# Nanobody substitutions against the TrpR-like protein YerC/YecD

Target, YerC/YecD from Bacillota (possibly a single domain): MKKELHHSGSEAFYETVLKLKDADECRHFFEDICSAHELRTIEQRFQLLYLLTCGNSYSEIEAETGASSATISRASRQLNNSHCGIAGIIARSAK

Starting nanobody: DVQLVESGGGLVQPGGSLRLSCAASESITDSDIFAWYRQGPGEQRELVAVINPGDIANYADSVKGRFTISRDNAKNMVYLLMSNLRPEDTAVYYCNRVGNGPWGQGTQVTVSS

The two are predicted to dock like this:
């Protein structure tokens, strides 16, 4: 019988994220634990998902972000295969 | 690319209800993500509602509690049930599959006293 992987710090991480109080605290938290490069990469990935969910065309997204069509297509596939339904999370953040 | 045809719009008084329909030209699967958008006079198109795999729905704050998105994959249909309509809900409503290129013509909803 295979030994199951046991608890890691990942559960504590997500529980801690749920306790962040506002956008400023959230930004500082991720700035503290990520390199600047890591954070920019994550932010750009999210920006592509956000713009796609909002109905922007690939050309509009290319113009706004500088991302290639291949990168945007990859983000579109991530939306469709999302574990958490990230398009829905984006929708509930809309005014 | 999927072609979408919206219908069900019309003139309604404040507090009224409408059900919008969206017919897709191809089979809808459980993995597809559909959304409703709207564009009011002189405004940018805005996201209204999303339906994710597993029929998990989410809404913009301005419509939460009043609108319900749903779909019927067997009929290739997506719906938006709008209740307690307000003048600010006046817009052309569009549906689309997230990531799809072409847009339908939309369906006009006018909420007027």
């Amino acid at each position: 019988m295979k030994k199951e992987l046991h608890h890691s710090g990942s559960e504590a991480f997500y529980e801690t994220v749920l306790k962040l109080k506002d956008a400023d605290e959230c930004r500082h938290f991720f700035e503290d634990i990520c390199s600047a490069h890591e954070l920019r990469t994550i932010e750009q990935r999210f920006q592509l998902l956000y713009l796609l969910t909002c109905g922007n065309s690939y050309s509009e997204i290319e113009a706004e972000t500088g991302a290639s069509s291949a990168t945007i297509s990859r983000a579109s596939r991530q939306l469709n295969n999302s574990h958490c339904g990230i398009a829905g999370i984006i929708a509930r953040s809309a005014k | 690319d999927v072609q979408l045809v919206e219908s069900g719009g019309g003139l309604v008084q404040p507090g009224g209800s409408l059900r919008l329909s969206c017919a897709a030209s191809e089979s809808i699967t459980d993995s597809d993500i559909f959304a409703w958008y709207r564009q009011g006079p002189g405004e940018q198109r805005e996201l209204v509602a999303v339906i994710n795999p597993g029929d998990i729905a989410n809404y913009a704050d301005s419509v939460k509690g009043r609108f319900t998105i749903s779909r019927d994959n067997a009929k290739n249909m997506v719906y938006l049930l709008m209740s307690n309509l307000r003048p600010e809900d006046t817009a052309v409503y569009y549906c689309n599959r997230v990531g799809n290129g072409p847009w339908g013509q939309g369906t006009q909803v006018t909420v007027s006293s």

The site is largely helical. Binder I33 in CDR1 lies against target L79 and A87, while CDR2 and framework L47 cover the stretch from target G85 to R92. Binder Y37 and W103 meet the target's T53–G55 segment, and binder A60, D61 and S62 meet its C-terminal A94 and K95. Numbering is sequential along each chain, not by an antibody scheme.

All structures here are computed, so every effect on binding is a prediction rather than a measurement.

## 1. S31T

Binder S31, in CDR1, grazes target N80. With threonine there, predicted binding is essentially unchanged. T31 makes the same faint contact, so its extra methyl seems to add little. The starting design remains the running best.

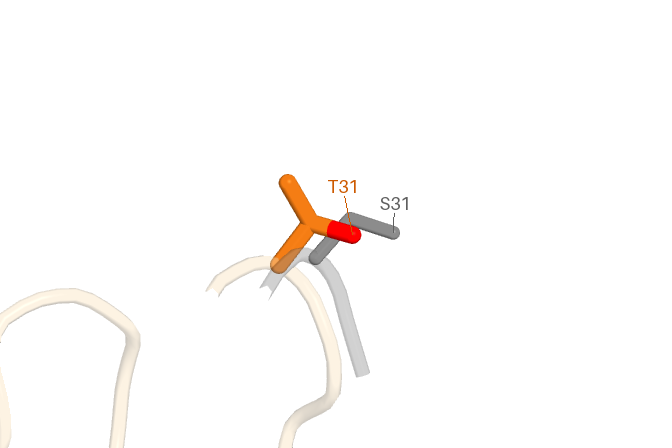
S31T, with no target residue near enough to draw; close-ups show old side chains in gray, new ones in orange and target residues in blue. In every panel, a dashed line is a polar contact in that particular model; the text goes by what most predictions agree on, which may be fewer bonds.

## 2. T29S

Binder T29, also in CDR1, has no lasting contact with the target. The serine variant performs about equally in silico and is not kept. S29 likewise stays clear of the target, which probably explains the indifference.

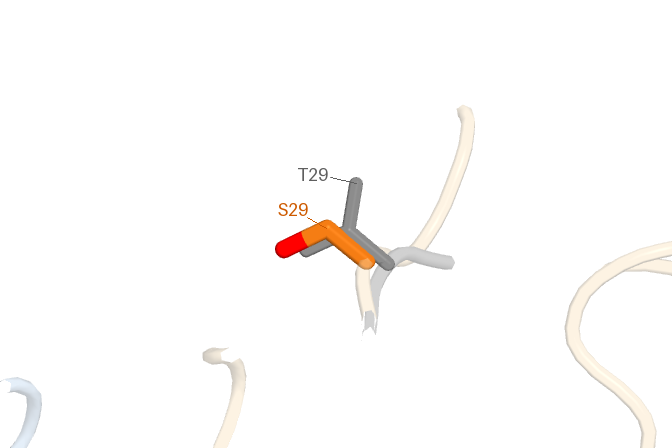
T29S, with no target residue close enough to be shown.

## 3. D32A

Binder D32 is another CDR1 residue without a stable target contact. Alanine is predicted to boost binding, and this variant becomes the running best. A32 only brushes target N80, too little to explain the gain. Removing a carboxylate may lower the cost of shedding water near the interface.

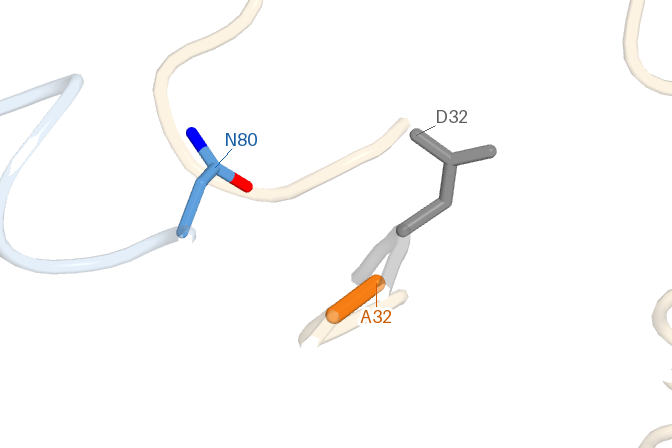
D32A beside target N80.

## 4. S31W

In the running best, binder S31 lightly touches target N80 and N81. The tryptophan variant underperforms in silico and is dropped. W31 rests on target H83, and binder V98 gains contact with target L79. Despite this added packing, the large ring may suit the polar edge of the site poorly.

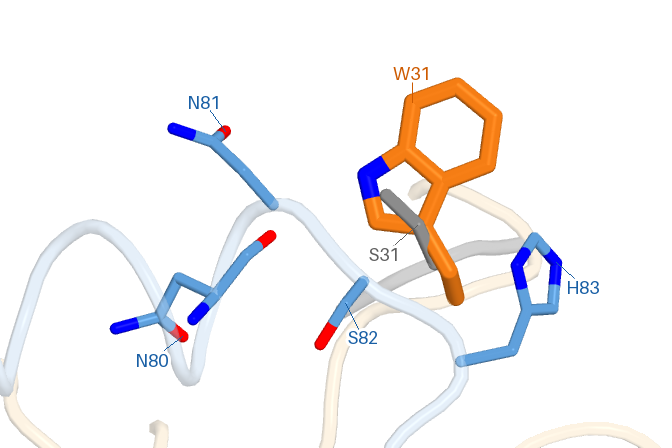
S31W with target N80, N81, S82 and H83.

## 5. R97A

Binder R97, in CDR3, makes glancing contact with target N80. Truncating it to alanine leaves predicted binding about level, and R97 stays. A97 has no steady target contact, suggesting that the arginine contributes little in this design.

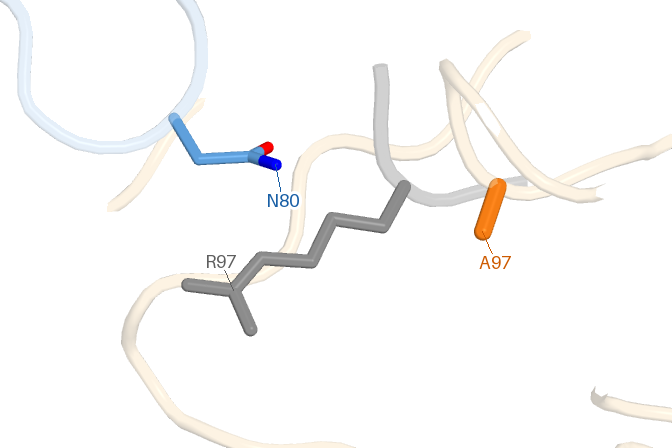
R97A near target N80.

## 6. S31K and N100Q

Binder S31 skims target N80 and N81, while N100 in CDR3 holds no regular contact. The double variant is a comparable predicted binder and is not adopted. K31 skims the same asparagines, and Q100 just reaches target S76. Both flexible side chains can probably remain mostly in solvent.

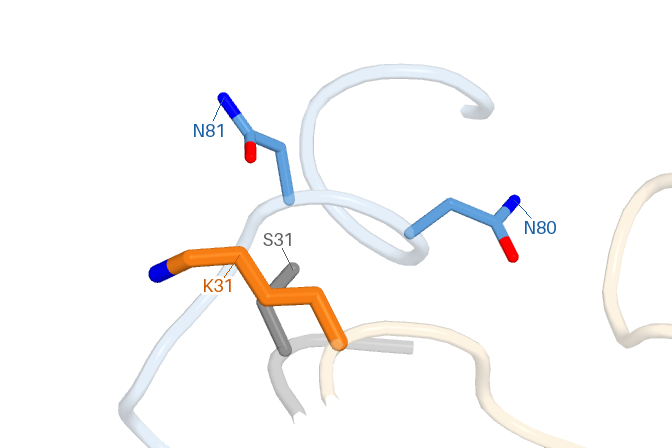
S31K with target N80 and N81.

## 7. V50Q

Binder V50, in CDR2, sits against target A87 and A91. Glutamine is predicted to diminish binding sharply, so valine stays. The variant has no reliable pose from which to read contacts. A longer, polar side chain plausibly fits badly against the methyl groups of this helix face.

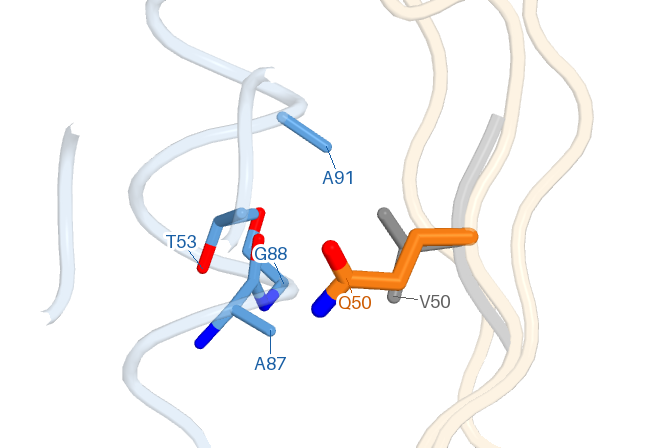
V50Q laid onto the earlier design's pose, with target T53, A87, G88 and A91.

## 8. G99L

Binder G99, in CDR3, is in marginal contact with target L52, Y58 and S76. The leucine variant is a far poorer predicted binder and is discarded. Its placement on the target is too uncertain to interpret. There may be no room for leucine, or the loop may need a backbone shape that favors glycine.

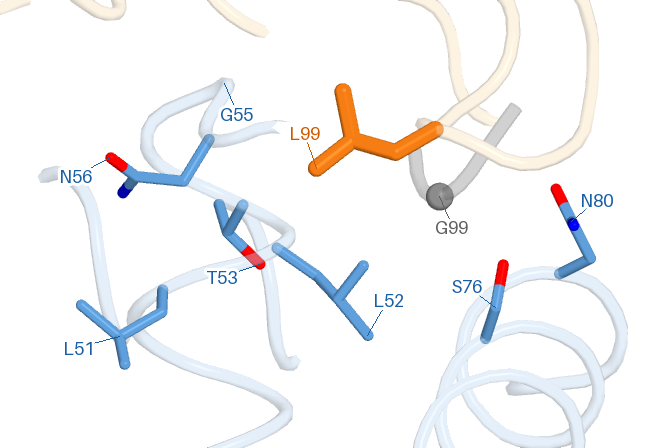
G99L with target L51, L52, T53, G55, N56, S76 and N80.

## 9. I33T

Binder I33 rests on target A87 in the running best. Threonine outperforms it in silico and is carried forward alongside A32.

T33 hydrogen-bonds to the backbone of target L79, and its own backbone bonds to target N80. Binder S31 now bonds to the target N80 backbone and contacts S82, while binder V98 packs against target L79. Threonine keeps isoleucine's branching but is smaller and carries a hydroxyl, which likely lets CDR1 settle against the end of the target helix.

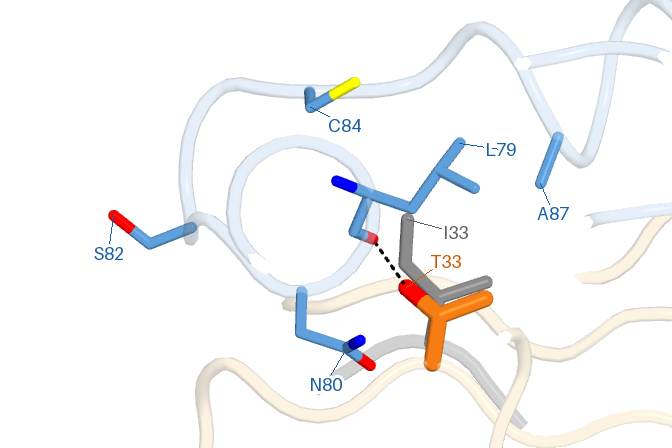
I33T with target L79, N80, S82, C84 and A87.

## 10. S31D and T33I

Binder S31 bonds to the target N80 backbone and lies against N81 and S82, while binder T33 bonds to target L79 and N80. Replacing both is predicted to diminish binding greatly, and neither substitution is kept.

D31 merely grazes target N80, and I33 packs against target L79 and A87 without hydrogen bonds. Binder N52 gains contact with target G85, but binder R97 and V98 lose their hold on target N80, and V98 also leaves L79. Undoing I33T probably accounts for part of the loss. Aspartate may add to it by facing a backbone carbonyl, but it is not tested alone.

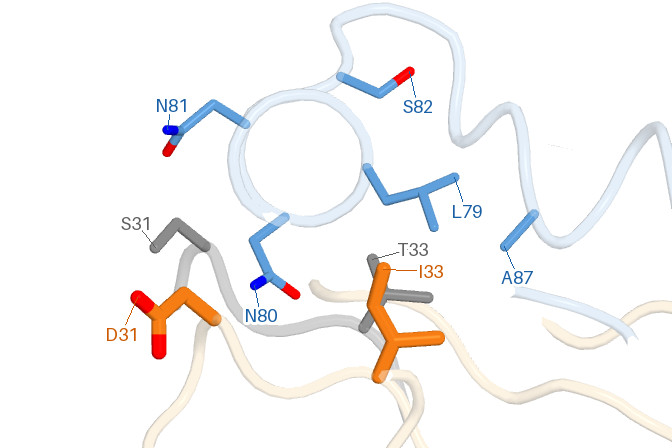
T33I and S31D with target L79, N80, N81, S82 and A87.

## 11. T33A

Binder T33 bonds to the target L79 backbone and, through its main chain, to target N80. Alanine makes a poorer predicted binder, so T33 remains. A33 only brushes those residues, although binder V98 gains contact with target A87. Small size alone seems insufficient without the hydroxyl.

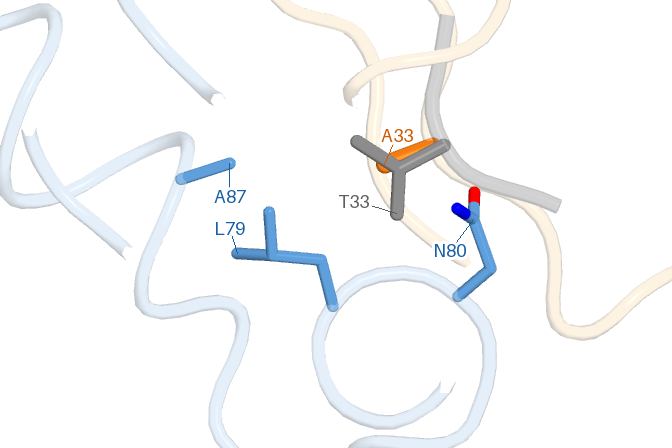
T33A with target L79, N80 and A87.

## 12. N52D

Binder N52, in CDR2, hydrogen-bonds to the backbone of target G85. The aspartate variant underperforms in silico and is set aside.

D52 lies on target G85 and bonds to the G88 backbone instead. Binder S31 loses its bond to target N80 and its contact with S82, and binder D61 loses a backbone bond to target K95. Aspartate is charged and cannot donate a side-chain hydrogen bond, which may shift how the binder sits.

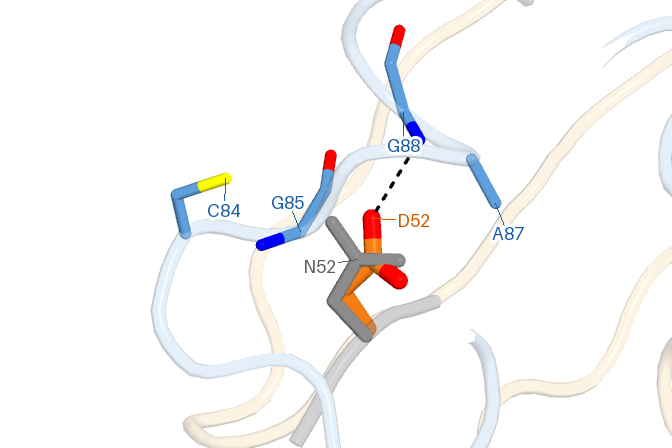
N52D with target C84, G85, A87 and G88.

## 13. R97Y

Binder R97 now packs against target N80. Tyrosine is predicted to diminish binding, and arginine is retained. Y97 hardly reaches target N80, and binder S31 loses its bond to that residue's backbone. Since alanine is tolerated before I33T, the trouble may be the rigid ring, or arginine may matter more once T33 is present.

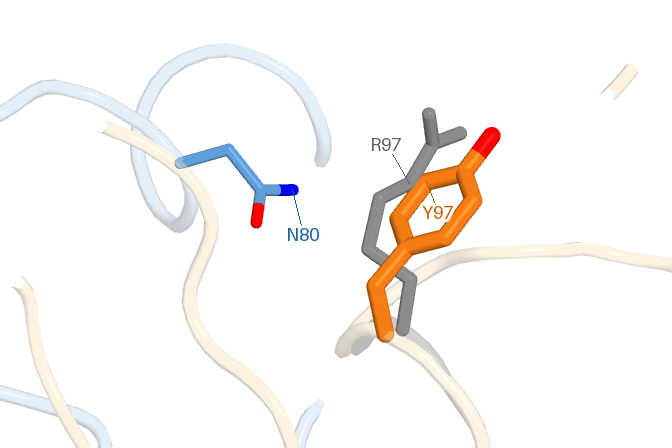
R97Y next to target N80.

## 14. N58V

Binder N58, in CDR2, lies on target G88 and hydrogen-bonds to R92. With valine, the design underperforms badly in silico, so N58 stays.

V58 packs against target G88, A91 and R92, but its side chain cannot hydrogen-bond. Also lost are the bonds from binder S31 to target N80 and from binder D61 to target K95, and the contact of binder V50 with target G88. The amide's bond to R92 may help position the whole interface.

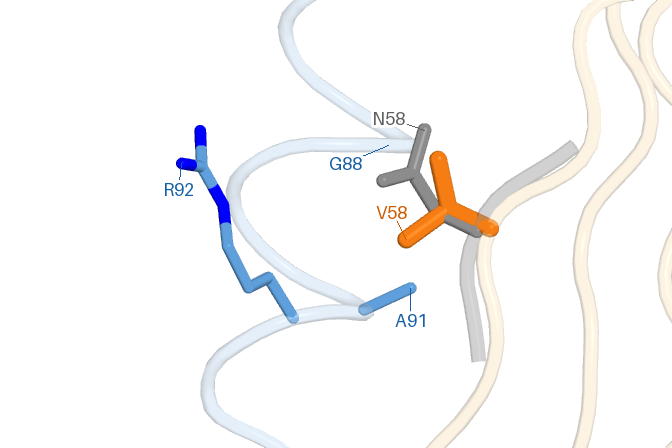
N58V with target G88, A91 and R92.

## 15. P53G and G101K

Binder P53, in CDR2, rests on target S82, while G101 in CDR3 has no consistent contact. Together the substitutions give a better predicted binder, which becomes the running best.

G53 makes no steady contact, and K101 packs against target Y58. Binder N52 gains a bond to the target C84 backbone, while binder V50 leaves target G88 and binder V98 leaves target T53. Glycine may free CDR2 to adjust, and lysine's long chain may suit the tyrosine ring. Neither is tested alone, so the credit cannot be divided.

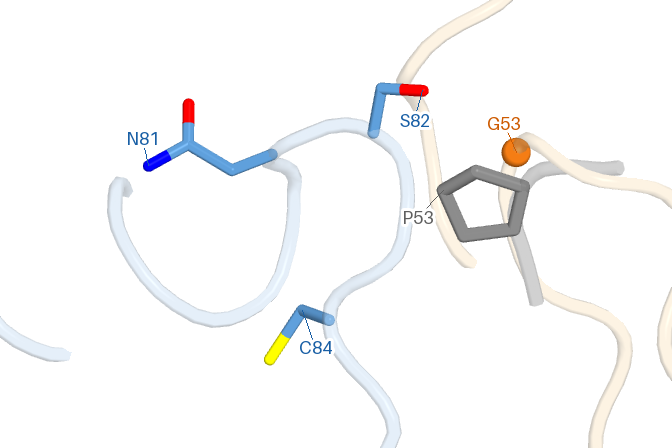
P53G with target N81, S82 and C84.

## 16. T33N

Binder T33 still bonds to the target L79 backbone and to N80. Asparagine is predicted to diminish binding and is not kept.

N33 bonds to the backbones of target L79 and C84 and contacts A87, and binder V98 regains target T53. However, binder S31 loses its N80 bond and S82 contact on the target, and binder N52 loses its bond to target C84. The longer amide appears to form its bonds at its neighbors' expense.

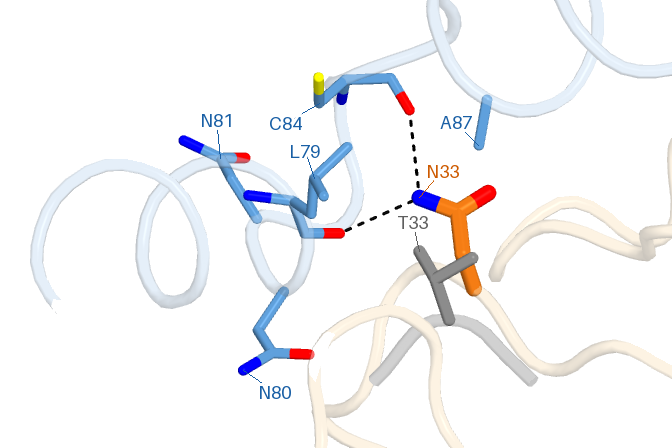
T33N with target L79, N80, N81, C84 and A87.

## The final design

The overall best is variant 15, carrying D32A, I33T, P53G and G101K: DVQLVESGGGLVQPGGSLRLSCAASESITDSATFAWYRQGPGEQRELVAVINGGDIANYADSVKGRFTISRDNAKNMVYLLMSNLRPEDTAVYYCNRVGNKPWGQGTQVTVSS

It is a far better predicted binder than the start, although its modeled interface is only moderately certain.

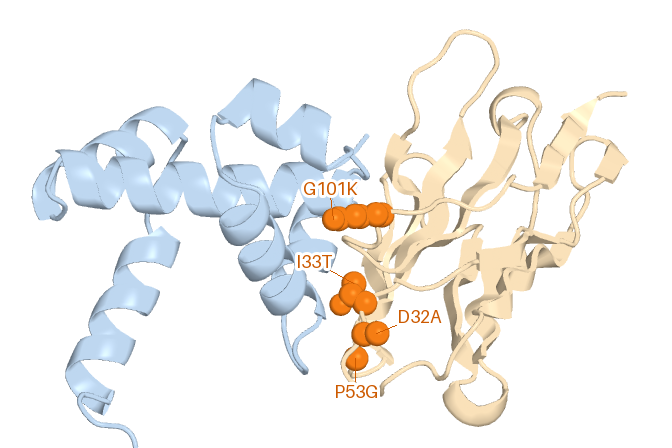
The final complex, with the target in pale blue, the binder in pale orange and side chains that differ from the start as orange spheres.

## What the target wants

Around target L79–C84, the predictions favor compact polar side chains that bond to backbone. At binder position 33, threonine beats isoleucine, alanine and asparagine. Beside it, binder S31 bonds to target N80, and binder R97 and V98 close in from CDR3. Alanine is preferred to aspartate at binder position 32, and neutral asparagine to aspartate at 52.

Along target A87–R92, the models favor small, nonpolar V50 against the alanines and an amide at binder position 58 to engage R92. Binder G99 is best left as glycine, and G53 with K101 is favored as a pair. Framework Y37, L47, A60, D61, S62 and W103 contact the target in both the starting and final designs, but their substitution is untested.

The predictions argue most strongly against glutamine at binder position 50, valine at 58, leucine at 99 and the S31D/T33I pair, and also against the aromatics tried at 31 and 97. Added packing is not enough when it displaces the hydrogen bonds around target N80 and R92.